# Side-chain swaps in a minibinder against putative tail tubular protein A

The target is putative tail tubular protein A, possibly just one domain of it.

Target sequence: MTLLDAINISLTAIGEYRITSDTVRNPTIGIVKDTLETKRKLLLSDGWWFNEREMTLYPDVEGYIYLPSTTIDIYDAASDVMYGENEDGLLLDYATNNIVFDESKLLRIVFDTPFEHMPEMAQQIVAYEAAMQVYANDLGVDNQYQNLDRQAQEAFRVLHKQNLRNRRYSTSKTGRYRRIRSALYT

Starting design: DEEEEILEALKEAAEEIIDDMQETGIIDPEIAEKVKEALSKSTDPAIVYMYVVLFEETKERRLQ

In silico complex, binder last:
Amino acid sequence: MTLLDAINISLTAIGEYRITSDTVRNPTIGIVKDTLETKRKLLLSDGWWFNEREMTLYPDVEGYIYLPSTTIDIYDAASDVMYGENEDGLLLDYATNNIVFDESKLLRIVFDTPFEHMPEMAQQIVAYEAAMQVYANDLGVDNQYQNLDRQAQEAFRVLHKQNLRNRRYSTSKTGRYRRIRSALYT
Amino acid sequence: DEEEEILEALKEAAEEIIDDMQETGIIDPEIAEKVKEALSKSTDPAIVYMYVVLFEETKERRLQ
Repeated sequence: MTLLDAINISLTAIGEYRITSDTVRNPTIGIVKDTLETKRKLLLSDGWWFNEREMTLYPDVEGYIYLPSTTIDIYDAASDVMYGENEDGLLLDYATNNIVFDESKLLRIVFDTPFEHMPEMAQQIVAYEAAMQVYANDLGVDNQYQNLDRQAQEAFRVLHKQNLRNRRYSTSKTGRYRRIRSALYT
Repeated sequence: DEEEEILEALKEAAEEIIDDMQETGIIDPEIAEKVKEALSKSTDPAIVYMYVVLFEETKERRLQ
């Protein structure tokens, strides 16, 4: 679906007229857009097969490791080191406040994804959760709110199944998966 | 196919940026070679694209 489709799901839920352009300027559309943005960032922060990658990051000549501006979260799956991002977009070790590194780091990055580039089921979760919030703010929690919630939950179950399948397919192609599986049966 | 052409175009863009960063002294030649090797082996357009974004932004920050 488009962003305009997602806005109209919220507008329809509260009994407003549908719009034909997302450039319409009024307070209600501004609230809906802000709510969609909040729900999108929340969903993406979980990290899914489409917005999480493991990649090697390299220090510059001064030892700074830059993170892409699209970084939502960063972590090392193999260690207890707590990494983050400082105000300058540099990799930060939270325990030491260190930003200077002498070696490359293999890290997992959860990255921001535009609404239009998300899978359909992710778009539906964002659209219906935004509609739930907008509806509850105006009309409270009732049967219509619960109907929106059911649509969001159904989309979430499908996305979660897709995530498990897509990560398992990628894992099964790697030697790591084969080693783990072999260890379980020996 | 169309995805493979996009992937190779992204790799070429990334390698040009890496060469520029090496030439301007932002990264060591050894690191530039390691990054180019990692890019050449990658089959994931999302990873290659993230490297392009990362290197463009790093170059901009260092030149300021």

The binder is a helical protein of 64 residues. Its helix 3 lies along the target, from strand residues Arg53, Met55 and Phe111 to the loop stretch Tyr66–Ser69. Helix 2 rests against target Tyr58 and Pro59. In the binder's loops, Ile26 makes a backbone hydrogen bond with target Val61, and Asp44 forms a salt bridge with target Arg53.

None of these binders has been made or assayed, so every structure and outcome is a computed prediction. Each variant is built from the running best, initially the starting design, and compared with it. Swaps always refer to binder residues.

## Ile31Lys

Problem: What does Ile31Lys do in helix 2?

Solution: The variant ranks far lower. Isoleucine packs against target Tyr58 and Pro59, whereas with lysine the binder cannot be placed reliably. A charged side chain probably suits this nonpolar patch poorly.

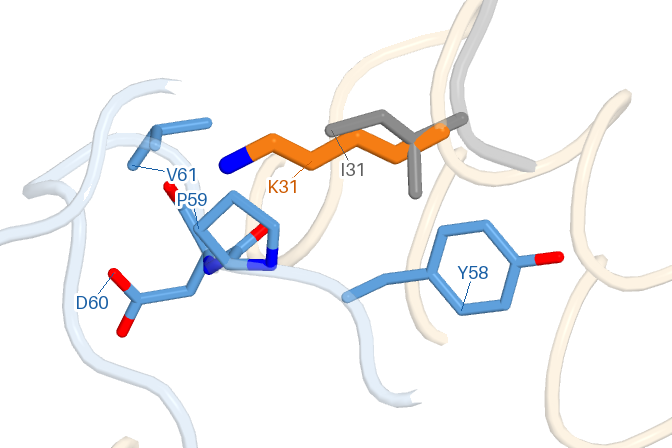
Ile31Lys near target Tyr58 and Pro59, overlaid on the earlier pose, with the old side chain gray, the new one orange and target residues blue. Throughout, dashed lines are the polar contacts of just the one model drawn; a bond that most other predictions lack is treated as absent in the text.

## Glu57His

Problem: How does Glu57His, in helix 3, fare?

Solution: It is predicted to be very harmful. Glutamate hydrogen-bonds to both the backbone and side chain of target Ser69; the histidine variant has no dependable pose. A shorter, rigid ring probably cannot reproduce both bonds.

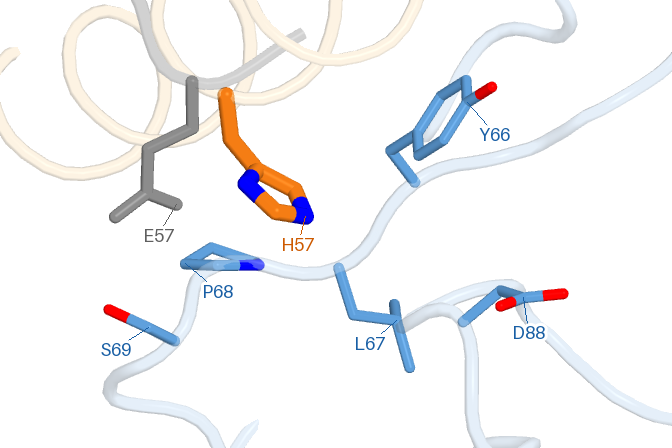
Glu57His beside target Tyr66 through Ser69.

## Arg61Gly

Problem: What follows from Arg61Gly, near the end of helix 3?

Solution: The design ranks much lower, and its placement becomes uncertain. Glycine has no side chain to replace arginine's packing against target Tyr66, and it may also loosen the helix.

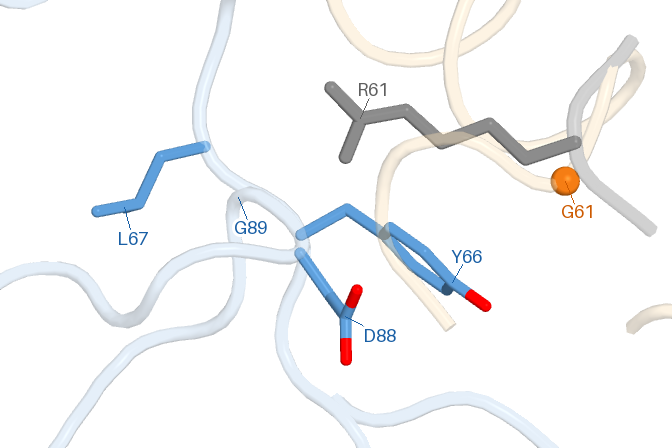
Arg61Gly near target Tyr66 and Leu67, overlaid on the earlier pose.

## Lys34Gln

Problem: Does Lys34Gln, in helix 2, change the ranking?

Solution: The variant ranks higher and becomes the running best. Lysine packs against target Tyr58, while the shorter, neutral glutamine only grazes it. Binder Tyr51 now reaches that ring, though binder Ile31 loses target Pro59. The rearrangement may help, but the contacts give no clear cause.

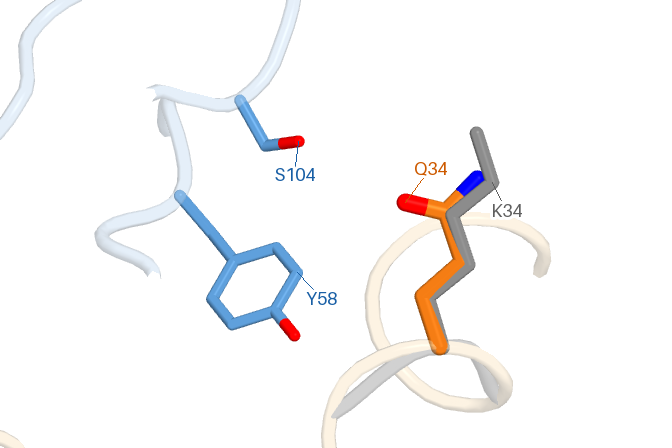
Lys34Gln near target Tyr58 and Ser104, with the old binder overlaid on the new pose.

## Val35Met

Problem: What is the effect of Val35Met in helix 2?

Solution: It is predicted to be helpful and is carried forward. Both side chains pack against target Tyr58, and binder Ile31 regains target Pro59. Longer and more flexible, methionine may fit the ring better.

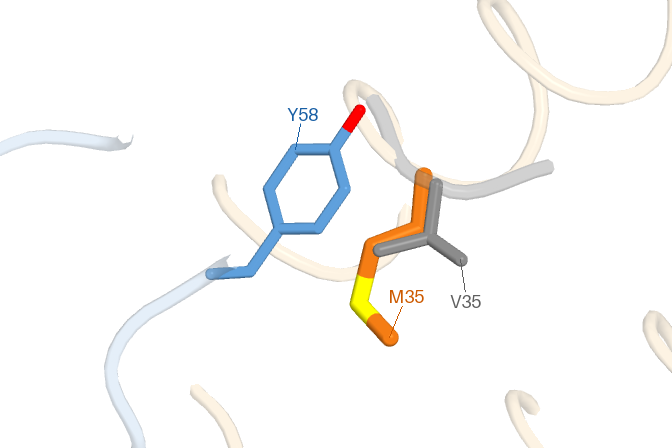
Val35Met beside target Tyr58.

## Ile27Val/Gln34Arg/Asp44Ala

Problem: How does Ile27Val/Gln34Arg/Asp44Ala, spanning two loops and helix 2, compare?

Solution: It ranks far lower, with no trustworthy pose. Beforehand, binder Ile27 brushes target Pro59–Val61, Gln34 brushes target Tyr58 and Ser104, and Asp44 pairs with target Arg53. Alanine cannot make that salt bridge, a plausible cost, but no swap is isolated.

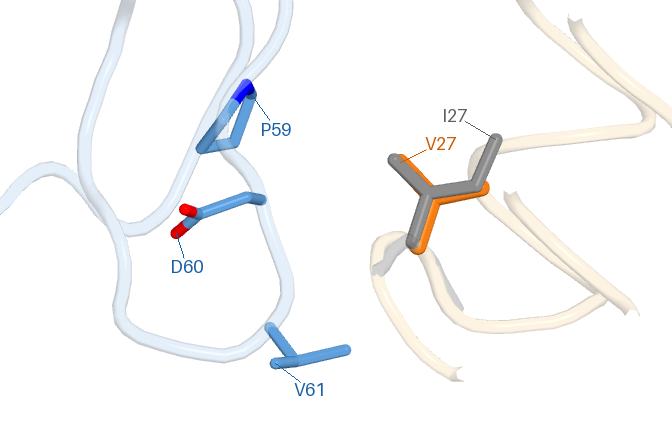
Ile27Val near target Pro59, Asp60 and Val61, overlaid on the earlier pose.

## Ala46Met

Problem: What comes of Ala46Met, early in helix 3?

Solution: The design ranks higher, giving a new running best. Alanine hardly reaches target Arg53, whereas methionine packs against both it and target Phe111. Binder Asp44 also gains packing with that arginine. The longer nonpolar side chain seems to cover previously unused surface.

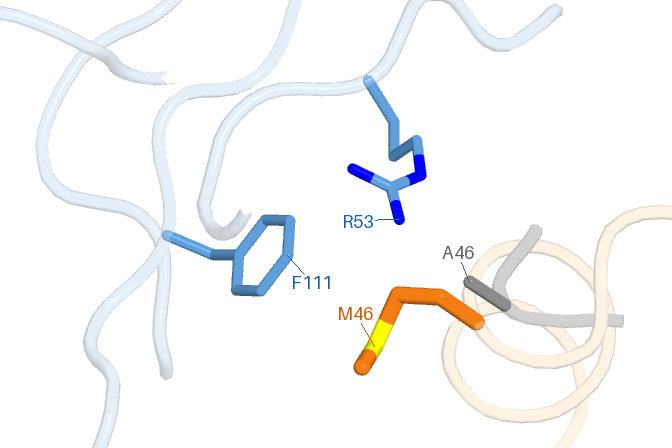
Ala46Met beside target Arg53 and Phe111.

## Glu33Gln/Tyr51Phe/Arg62His

Problem: What does Glu33Gln/Tyr51Phe/Arg62His do across helices 2 and 3?

Solution: The combination is predicted to be harmful. Phe51 still packs against target Met55 but lacks the hydroxyl that bonds to the backbone of target Thr56. His62 keeps target Tyr66 but trades salt bridges with target Asp60 and Glu62 for a hydrogen bond and packing with Asp60. Binder Arg61 also loses a bond to the backbone of target Leu67, while position 33 makes no lasting contact. The polar losses may be responsible, though their shares are unknown.

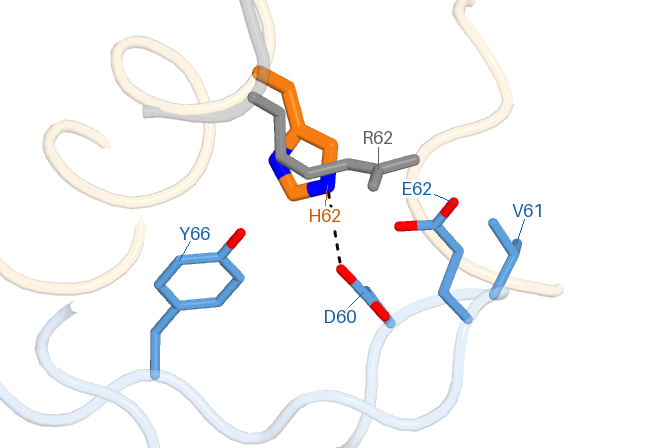
Arg62His near target Asp60, Glu62 and Tyr66.

## Ile31Leu

Problem: How does Ile31Leu, an exchange of isomers in helix 2, fare?

Solution: It ranks far lower. Leucine keeps target Tyr58 but misses Pro59; binder Gln34 loses its packing on that tyrosine while Tyr51 gains it. Branching pattern seems to matter, although these small shifts hardly explain so large a drop.

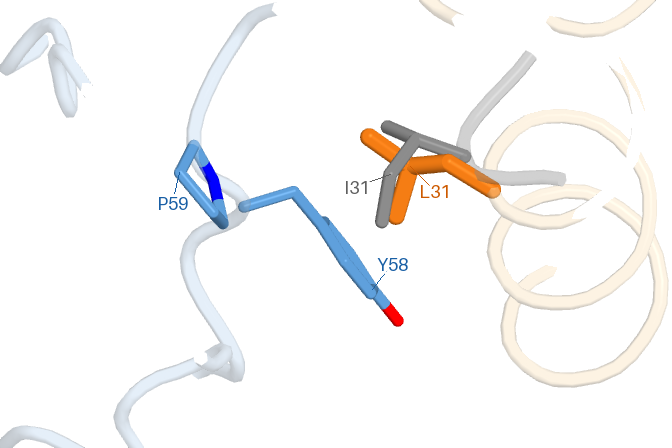
Ile31Leu beside target Tyr58 and Pro59.

## Glu15Thr/Ala38Gly/Ile47Val

Problem: Where does Glu15Thr/Ala38Gly/Ile47Val, with one swap per helix, rank?

Solution: It ranks higher, and all three swaps are kept. Position 15 stays off the interface, position 38 still grazes target Tyr58, and Val47 retains isoleucine's packing against target Arg53 and Met55. Binder Tyr51 gains target Tyr58, while binder Asp44 and Met50 lose packing with target Arg53. Smaller side chains may let the helices settle differently, but no single swap can be credited.

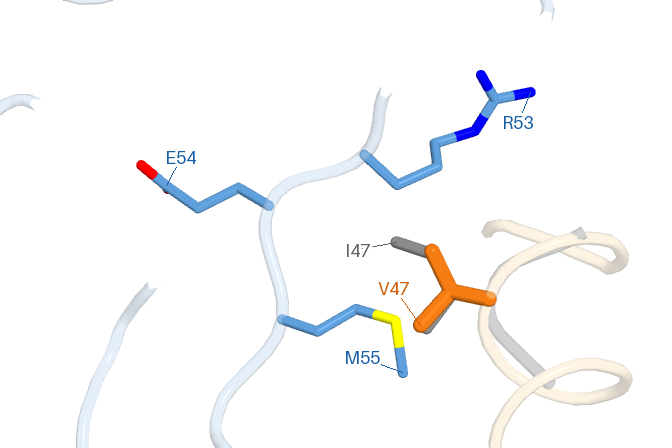
Ile47Val beside target Arg53, Glu54 and Met55.

## Val48Ala

Problem: Does Val48Ala, in helix 3, matter?

Solution: It is predicted to be harmless but no improvement, so the running best stands. Neither side chain holds a target contact, and binder Tyr51 loses its packing on target Tyr58 at no evident cost.

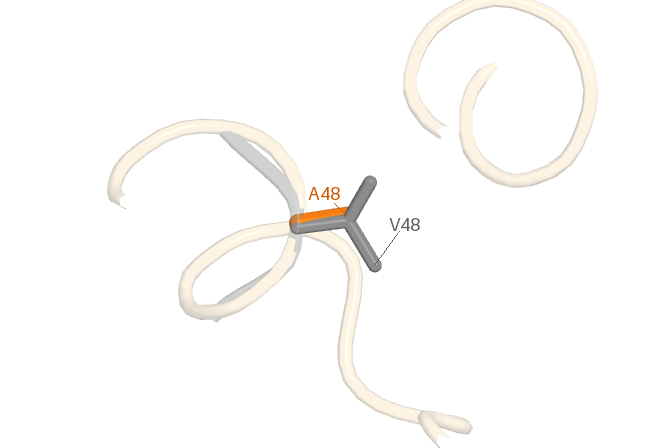
Val48Ala, with no target residue close enough to draw.

## Ala13Glu/Ser42Gln/Val48Ala

Problem: What about Ala13Glu/Ser42Gln/Val48Ala, in helix 1, a loop and helix 3?

Solution: The ranking is essentially unchanged, and the swaps are dropped. None of these positions steadily touches the target before or after, which probably explains the tolerance. Binder Met50 regains target Arg53, while binder Tyr51 loses target Tyr58.

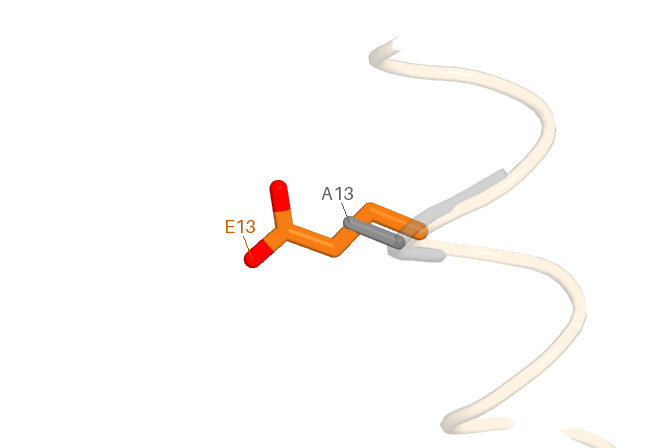
Ala13Glu, with no target residue within drawing range.

## Ile31Phe

Problem: What does Ile31Phe do in helix 2?

Solution: The variant ranks lower, although phenylalanine keeps both target Tyr58 and Pro59. Binder Met50 gains target Arg53 and Ile109, but binder Val47 loses target Met55, and Tyr51 loses target Tyr58. With the lysine and leucine results, this suggests the site needs isoleucine's shape as well as its hydrophobicity.

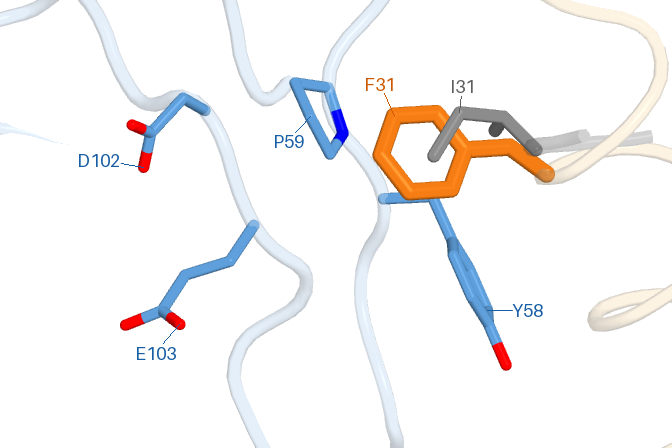
Ile31Phe beside target Tyr58 and Pro59.

## Asp28Ser/Glu30Lys/Thr58Ile

Problem: How does Asp28Ser/Glu30Lys/Thr58Ile, in a loop and helices 2 and 3, compare?

Solution: It ranks about level and is not kept. Position 28 still brushes target Val61, position 30 has no lasting contact, and Ile58 packs against target Tyr66 as threonine does. Binder Arg61 moves its backbone-directed hydrogen bond from target Leu67 to Asp88, and binder Arg62 loses target Tyr66.

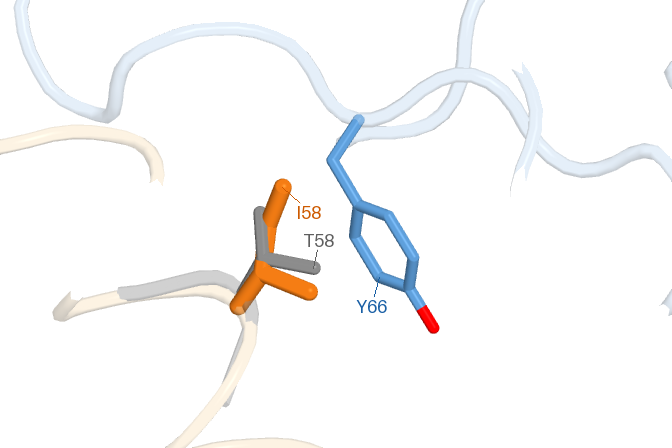
Thr58Ile beside target Tyr66.

## Thr58Ile

Problem: What does Thr58Ile do alone in helix 3?

Solution: The swap is predicted to be neutral, so threonine stays. Either branched side chain packs against target Tyr66, suggesting the hydroxyl is dispensable. Any gain from added hydrophobicity may be offset by binder Arg61 losing its bond to target Leu67 and binder Arg62 losing target Tyr66.

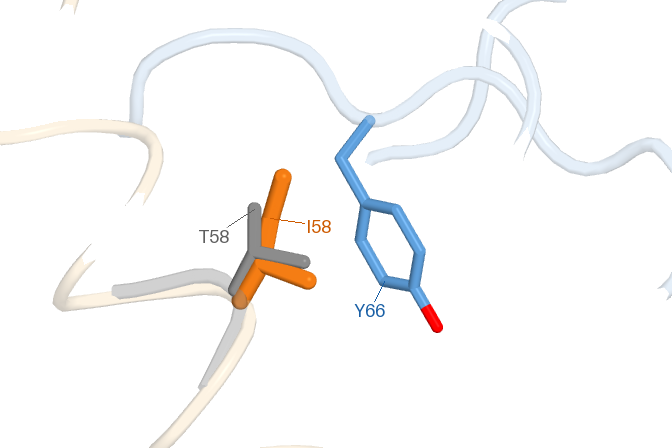
Thr58Ile beside target Tyr66, with the old binder overlaid on the new pose.

## Val47Ala

Problem: What follows from Val47Ala in helix 3?

Solution: It is predicted to be harmful. Valine packs against target Arg53 and Met55, while alanine merely skims Met55, and binder Tyr51 loses target Tyr58. New contacts appear, from binder Glu2 and Ile6 to target Arg181 and from binder Pro45 to target Tyr177, but evidently do not compensate. Alanine is probably too small here.

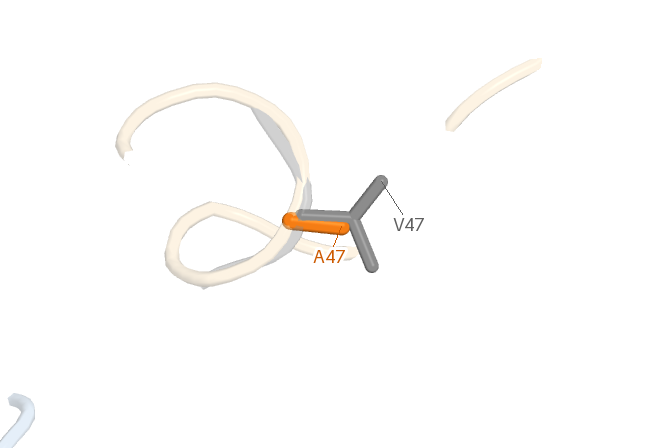
Val47Ala, with the old binder overlaid on the new pose and no target residue close enough to draw.

## Asp20Glu/Asp28Ser/Thr58Ile

Problem: Where does Asp20Glu/Asp28Ser/Thr58Ile, in helix 1, a loop and helix 3, rank?

Solution: It roughly ties with the running best, which stands. Position 20 remains off the interface, Ser28 grazes target Val61, and Ile58 preserves packing against target Tyr66. Binder Arg61 again switches from target Leu67 to Asp88, and binder Arg62 loses its salt bridge to target Glu62 but keeps Asp60. This edge seems to allow several arrangements.

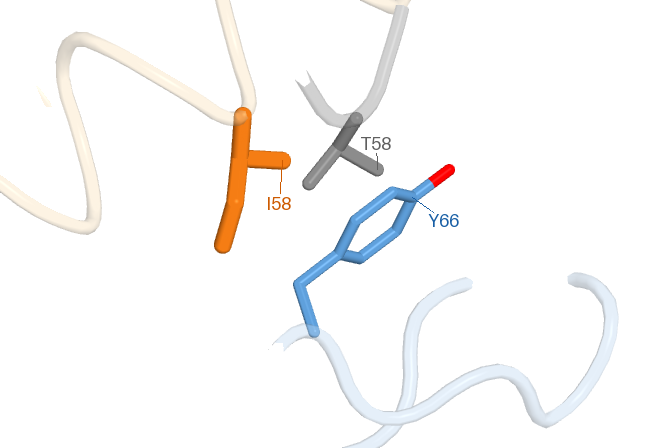
Thr58Ile next to target Tyr66.

## What this target wants from a binder

The overall best design carries Glu15Thr/Lys34Gln/Val35Met/Ala38Gly/Ala46Met/Ile47Val. It ranks far higher than the start, with a confidently predicted interface.

Final design: DEEEEILEALKEAATEIIDDMQETGIIDPEIAEQMKEGLSKSTDPMVVYMYVVLFEETKERRLQ

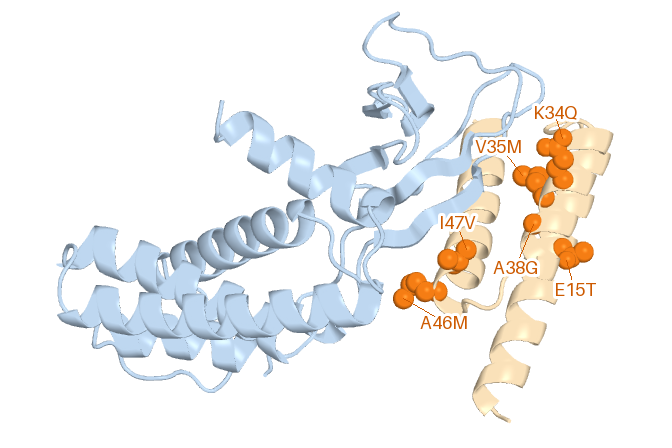
The whole final complex, with the target pale blue, the binder pale orange and side chains that differ from the start as orange spheres.

The predictions favor well-fitted nonpolar packing at two patches. Around target Tyr58 and Pro59, that means binder Ile31 and Met35, with glutamine preferred to lysine at 34. Over target Arg53, Met55 and Phe111, it means methionine at binder 46 and a medium branched side chain at 47. Binder Met50 and Leu54 extend the packing but are never varied.

The favored designs also keep their polar anchors: binder Glu57 bonded to target Ser69, and binder Arg61 lying against target Tyr66. The same goes for Asp44, Tyr51 and Arg62, which engage target Arg53, the Thr56 backbone and the Asp60/Glu62 pair respectively, although these three are changed only in combinations. Binder position 58 accepts threonine or isoleucine, and the swaps tried off the interface are mostly tolerated.

The predictions argue against lysine, leucine or phenylalanine at binder position 31, alanine at 47, histidine at 57 and glycine at 61.